# Mutating a nanobody against a bacterial response regulator

Our target was a bacterial response regulator, possibly just one domain of it.

Target sequence: MHLTIEKENLVVKRGDEVINLTKREYELLLTLMENINVVLARDVLLNKVWGYESEVETNVVDVYIRYLRNKIDRPGEKSYIQTVRGTGYVIRS

Starting nanobody, numbered sequentially along the chain: QVQLQESGGGLVQAGGSLRLSCAASGNVSSIRLVGWYRQAPGKERELVASILNGPIISYADSVKGRFTISRDNAKNTVYLQMNSLKPEDTAVYYCAAGIRQIPSSETSRPESYDYWGQGTQVTVSS

Predicted starting complex, target first:
Amino acid sequence: MHLTIEKENLVVKRGDEVINLTKREYELLLTLMENINVVLARDVLLNKVWGYESEVETNVVDVYIRYLRNKIDRPGEKSYIQTVRGTGYVIRS
Amino acid sequence: QVQLQESGGGLVQAGGSLRLSCAASGNVSSIRLVGWYRQAPGKERELVASILNGPIISYADSVKGRFTISRDNAKNTVYLQMNSLKPEDTAVYYCAAGIRQIPSSETSRPESYDYWGQGTQVTVSS
């Protein structure tokens, strides 16, 4: 896997390239990476990443997945983050 | 079921570099976490660096910017590249592996590691 997180510095890298994420984007990516090969439902992701913000709708997860993909994915390659239609999202090893 | 073999230790002058290798065998597909620990005489064992699930890397404050952990999946080997070595880096370095899924906040706990190597000595002379 070419995408890495250095936890102490909150640094995300693709190869040697540093990718700047907002706090929420970082937390979403980290949650997916901590659960490699596990499909996480939208409401699970909402709770894990936005849990104290109960007024936020589950569609915000889809918006932030799009933000992540725009920043981390390589042109012409499959996304690091897979959509499982009707269920949620997963990063597979 | 997992065996770990460290190599690459030795004597080096301060400012020098070493690369440690941790070769894994057995049920290697079960490994989710690899960590490098070190223990100096009279001190507690401490985590130096870890790699979880492939992408999640952590370093002790004392080695940030000097040490790099990396993984070669084809060889089932994890490396610790140690640059700008100091006498205080002198220790026995242990490779450890965990097979359970854990949150990244738990990578420094020895209990997260199920298998341990025998250790390799690193000595940094002043």

Every structure, and every verdict on whether binding rose, fell or held steady, was computed rather than measured.

## 1. p.Ser104Lys

We began in the nanobody's CDR3 loop, where p.Ser104Lys replaced a small polar side chain with a long, positive one. The starting design had no reliable placement on the target, so the serine's contacts were unknown. The variant came out behind in the prediction. Its placement was uncertain too, leaving us no structural explanation.

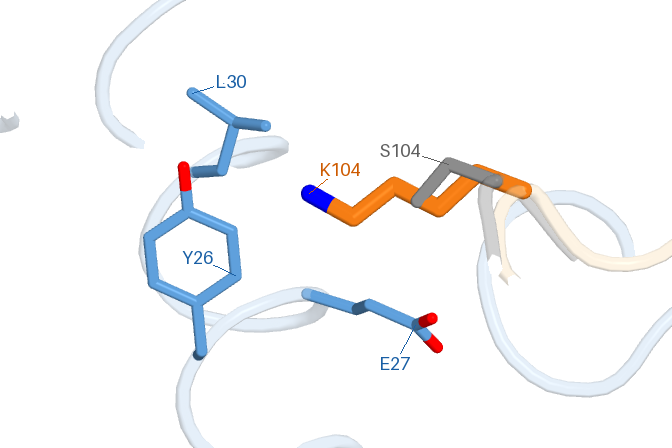
Here is p.Ser104Lys, with the old binder laid onto the new pose, the old side chain gray, the new one orange, and target Tyr26, Glu27 and Leu30 blue. Throughout, dashed lines are the polar contacts of just the one model drawn; the text follows the consensus of the predictions, so the two can differ.

## 2. p.Tyr59Phe

Over in CDR2, p.Tyr59Phe removed the hydroxyl from a tyrosine whose partners were likewise unknown. Predicted binding was about the same. The complex remained ill defined, and the starting design stayed the current lead.

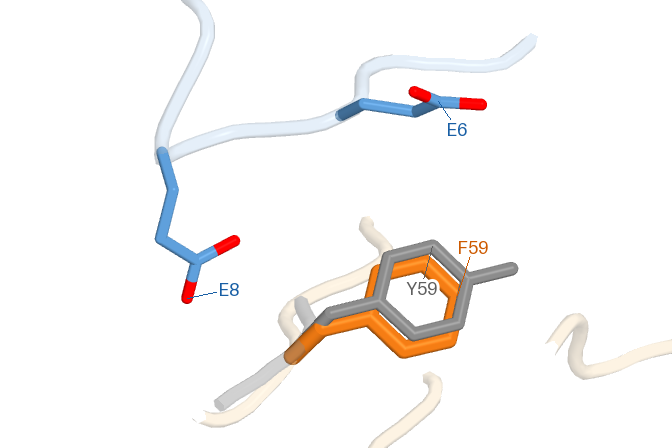
This is p.Tyr59Phe with target Glu6 and Glu8.

## 3. p.Ser104Phe

Back in CDR3, p.Ser104Phe put an aromatic ring in place of the serine, still without known contacts. The result was a poorer predicted binder than the current lead. With no trustworthy pose, we could not tell whether bulk or lost polarity mattered.

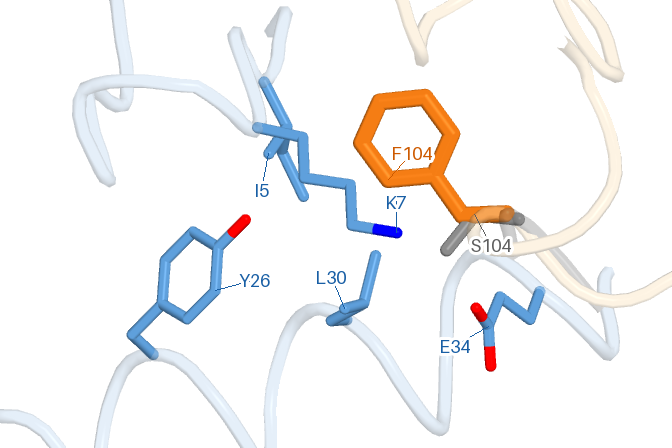
Target Ile5, Lys7, Tyr26, Leu30 and Glu34 are drawn with p.Ser104Phe.

## 4. p.Ser104Asn

At that same unplaced serine, p.Ser104Asn introduced a neutral amide. The prediction put this variant behind, and its position on the target was again unclear. Simply keeping the side chain polar was apparently not enough.

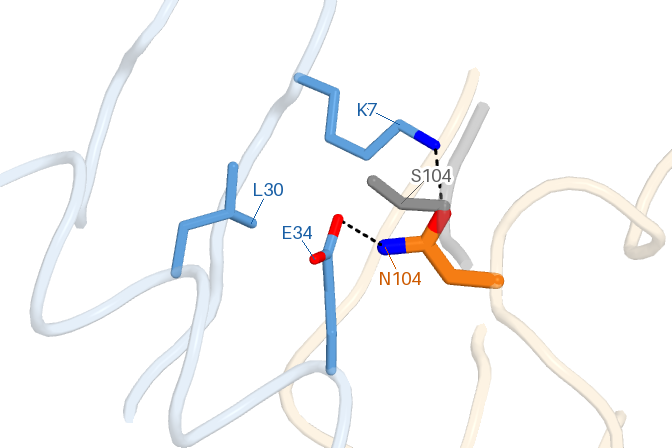
We see p.Ser104Asn beside target Lys7, Leu30 and Glu34.

## 5. p.Pro103Thr

Next door, p.Pro103Thr exchanged a CDR3 proline, also without assignable contacts, for threonine. This was a better predicted binder, and it became the current lead.

Now we had a credible pose, yet Thr103 only grazed target Glu34. Proline restricts the backbone, so removing it may have let the loop settle against the target. The threonine's own contact explained little.

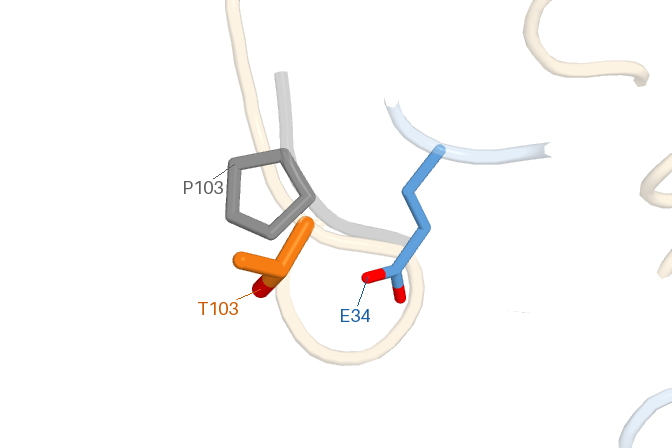
The mutation p.Pro103Thr appears with target Glu34.

## 6. p.Arg109Asn

With Thr103 carried forward, p.Arg109Asn removed a positive charge from CDR3, at a residue with no lasting hold on the target. The variant drew level with the current lead in the prediction and was not kept. Asparagine found no regular partner either, suggesting that this position contributed little to the interface.

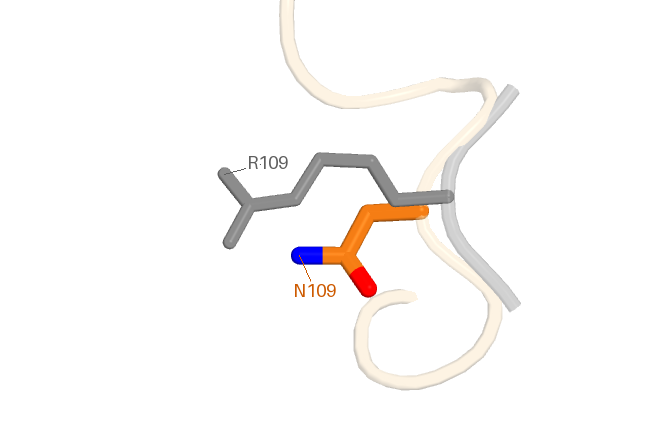
This view of p.Arg109Asn has no target residue near enough to draw.

## 7. p.Ile57Tyr

In CDR2, p.Ile57Tyr swapped a branched side chain for an aromatic one. The isoleucine rested on target Thr4, and its backbone hydrogen-bonded to the backbone of target Ile5 and Lys7. Predicted binding hardly moved, so the current lead stood.

Tyrosine kept those interactions and also reached target Glu6. Elsewhere, though, the nanobody's Pro55 came off target Ile36, its Ile56 came off target Lys7, and its Ser104 lost a hydrogen bond to that lysine. Gains and losses may have cancelled.

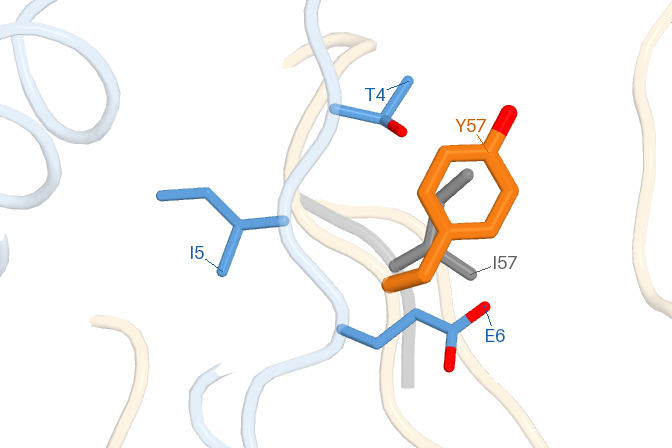
Here p.Ile57Tyr is shown with target Thr4, Ile5 and Glu6.

## 8. p.Tyr59Phe

The CDR2 mutation p.Tyr59Phe returned, now alongside Thr103. This time we could see that the tyrosine made a backbone hydrogen bond to target Glu8. The prediction was essentially a tie, and tyrosine stayed.

Phenylalanine preserved the bond, as you would expect when the ring's hydroxyl took no part in it. Target Lys7 lost its packing with nanobody Ile56 and a hydrogen bond with nanobody Ser104, at no evident net cost.

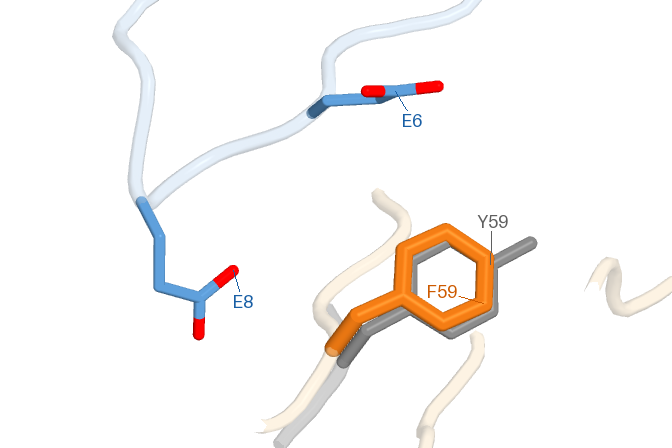
Target Glu6 and Glu8 accompany p.Tyr59Phe.

## 9. p.Ser58Lys

Then came p.Ser58Lys, which placed a positive charge where a CDR2 serine had hydrogen-bonded to target Glu8. This variant came out far behind in the prediction.

The nanobody could no longer be placed with confidence. Lysine beside glutamate might have promised a salt bridge, but such a long side chain probably could not reproduce the serine's close-range hydrogen bond.

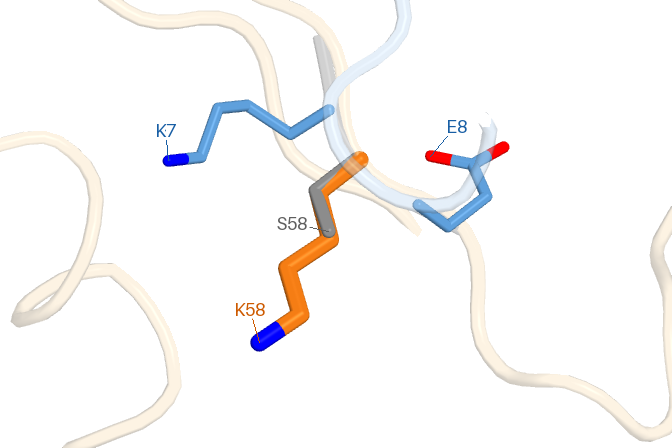
We see p.Ser58Lys with target Lys7 and Glu8.

## 10. p.Ser58Asn

With p.Ser58Asn, the same serine, the partner of target Glu8, became an amide that could both donate and accept hydrogen bonds. That made a poorer predicted binder than the current lead. The pose again became uncertain, hinting that the size and geometry of serine mattered beyond its polarity.

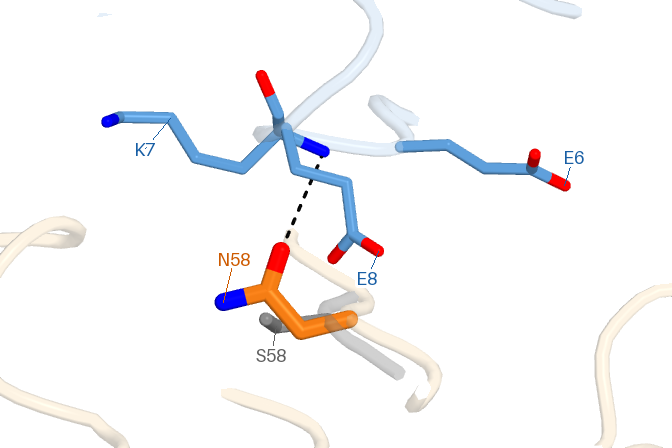
This is p.Ser58Asn alongside target Glu6, Lys7 and Glu8.

## 11. p.Ser104Val

The mutation p.Ser104Val brought a compact hydrophobic group into CDR3. In the current lead, Ser104 lay against target Lys7 and Glu34 and hydrogen-bonded to both, with a backbone bond to Glu34 as well. Valine fell behind in the prediction.

No dependable pose remained. A small hydroxyl plausibly suited these charged neighbours, whereas valine's side chain could bond to neither.

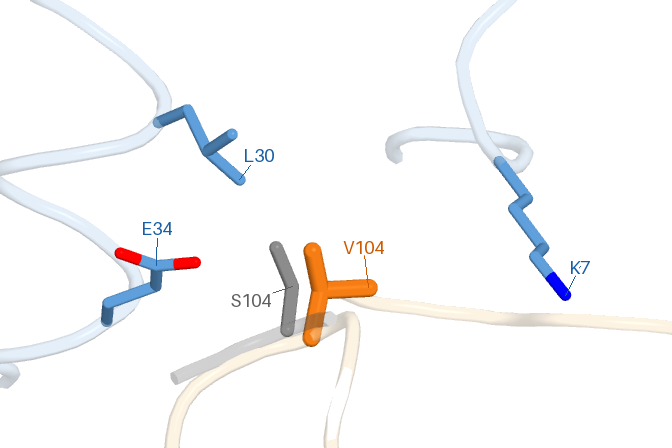
Target Lys7, Leu30 and Glu34 are shown around p.Ser104Val.

## 12. p.Pro55Val

In CDR2, p.Pro55Val replaced a proline that sat against target Met1, Met33 and Ile36 and shared a backbone hydrogen bond with target Ile5. The variant was a far better predicted binder and took over as the current lead.

Valine kept the methionine contacts and the backbone bond, but no longer touched Ile36, and nanobody Ile56 lost its packing on target Lys7. So the contacts alone did not explain the gain. Valine favours extended backbones, and it may have let CDR2 lie more comfortably along the target's strand while still offering the methionines a hydrophobic surface.

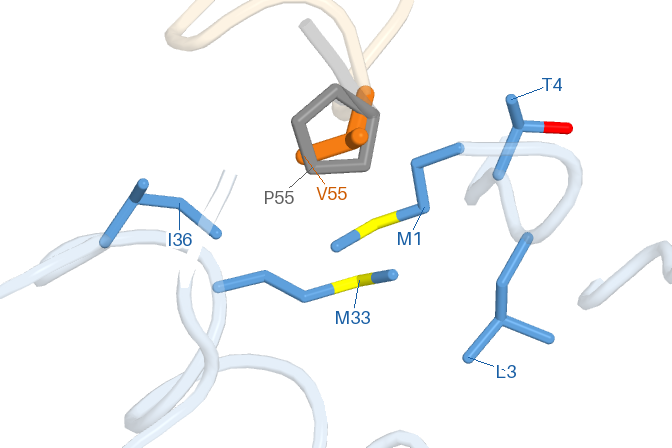
Here is p.Pro55Val among target Met1, Leu3, Thr4, Met33 and Ile36.

## 13. p.Ile57Tyr

With Val55 and Thr103 in place, p.Ile57Tyr came up again. The isoleucine still paired its backbone with target Ile5 and Lys7, but it no longer rested on Thr4. This time the variant came out ahead in the prediction and became the current lead.

Tyrosine held the backbone bonds and restored packing on target Thr4, without the losses elsewhere that we saw earlier. Its longer reach probably recovered a contact that isoleucine now missed. The same mutation thus had a different value once a neighbour had changed.

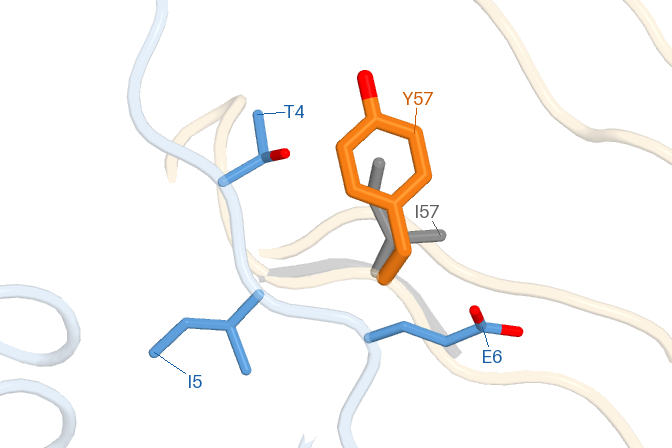
The mutation p.Ile57Tyr is drawn with target Thr4, Ile5 and Glu6.

## 14. p.Ser58Tyr

Beside the new tyrosine, p.Ser58Tyr moved a hydroxyl out to the end of a large ring. The serine had still been hydrogen-bonding to target Glu8. We got a poorer predicted binder, and serine was retained.

The ring leaned on Glu8 without that bond, and nanobody Tyr59 lost its backbone bond to the same glutamate. A new hydrogen bond from framework Lys64 to target Asn9 apparently did not compensate. As with lysine and asparagine, a larger residue seemed unable to stand in for serine.

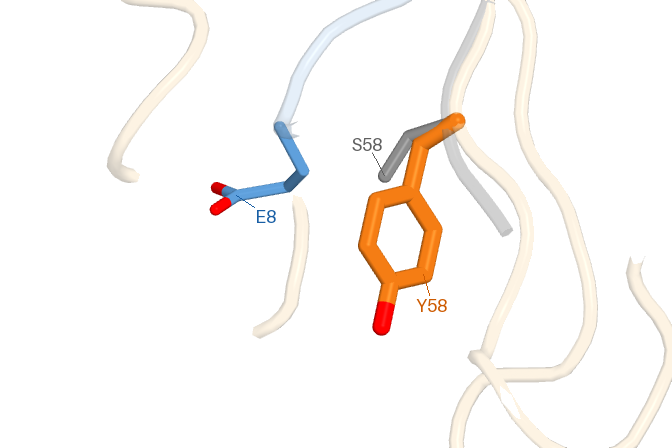
This view shows p.Ser58Tyr and target Glu8.

## 15. p.Thr103Lys

In CDR3, p.Thr103Lys added a positive charge where threonine only brushed target Glu34. The prediction placed it behind the current lead.

Lysine also made just glancing contact with that glutamate, so the contacts offered no explanation. Perhaps this position acted mainly through loop shape, which threonine suited better than either proline or lysine.

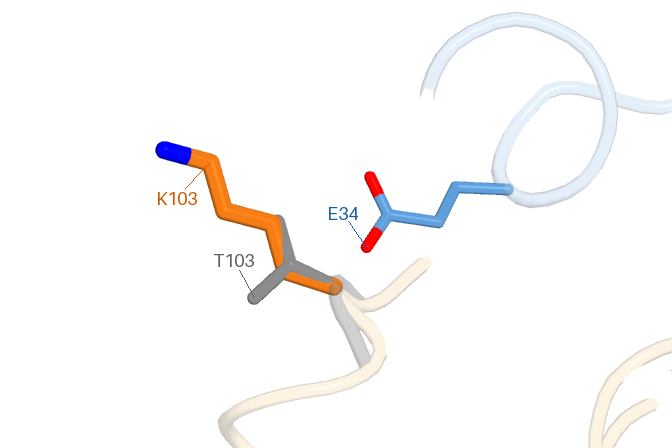
We see p.Thr103Lys near target Glu34.

## 16. p.Ile56Leu

The CDR2 mutation p.Ile56Leu shifted a branch point without changing size. The isoleucine nestled against Leu30, Met33 and Glu34 on a target helix. Leucine gave a poorer predicted binder, and the current lead was unchanged.

It touched the same residues and added target Ile5, so lost contacts were not the explanation. Isoleucine's branching close to the backbone may have fitted the surface more snugly, or better supported an extended CDR2.

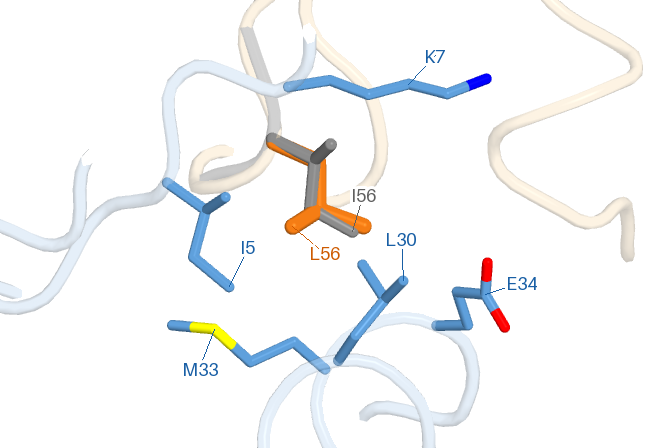
Target Ile5, Lys7, Leu30, Met33 and Glu34 appear with p.Ile56Leu.

## The final design and what this target wanted

The best design carried p.Pro55Val, p.Ile57Tyr and p.Pro103Thr. It was a far better predicted binder than the start, with a confidently modelled interface.

Final sequence: QVQLQESGGGLVQAGGSLRLSCAASGNVSSIRLVGWYRQAPGKERELVASILNGVIYSYADSVKGRFTISRDNAKNTVYLQMNSLKPEDTAVYYCAAGIRQITSSETSRPESYDYWGQGTQVTVSS

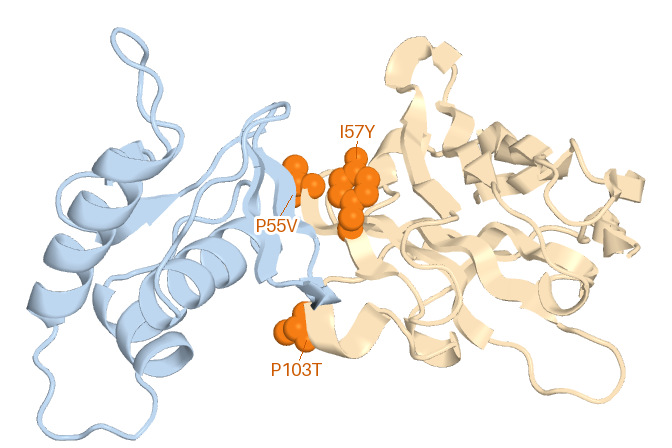
The whole final complex shows the target in pale blue, the nanobody in pale orange, and the side chains from p.Pro55Val, p.Ile57Tyr and p.Pro103Thr as orange spheres.

So what did the predictions favour? Above all, they favoured CDR2 running along the target's strand, with nanobody positions 55 and 57 making backbone bonds in the stretch from target Ile5 to Lys7. Hydrophobic side chains branched near the backbone were preferred at 55 and 56: valine against target Met1 and Met33, and isoleucine against target Leu30, Met33 and Glu34. Tyrosine at 57, lying on target Thr4, helped once Val55 was present.

Around that core, the preferences were largely polar. Target Glu8 was held by the nanobody's Ser58, the Tyr59 backbone and framework Lys64, while CDR3 Ser104 engaged target Lys7 and Glu34. Nanobody Asn53 and Gln101 added hydrogen bonds around target Met33, Glu34 and Asn35, though neither was varied.

The predictions argued against proline at nanobody positions 55 and 103, leucine at 56, and lysine at 58 or 103, despite the nearby target glutamates. At 58 and 104, they favoured keeping the small hydroxyl of serine over every larger side chain tried.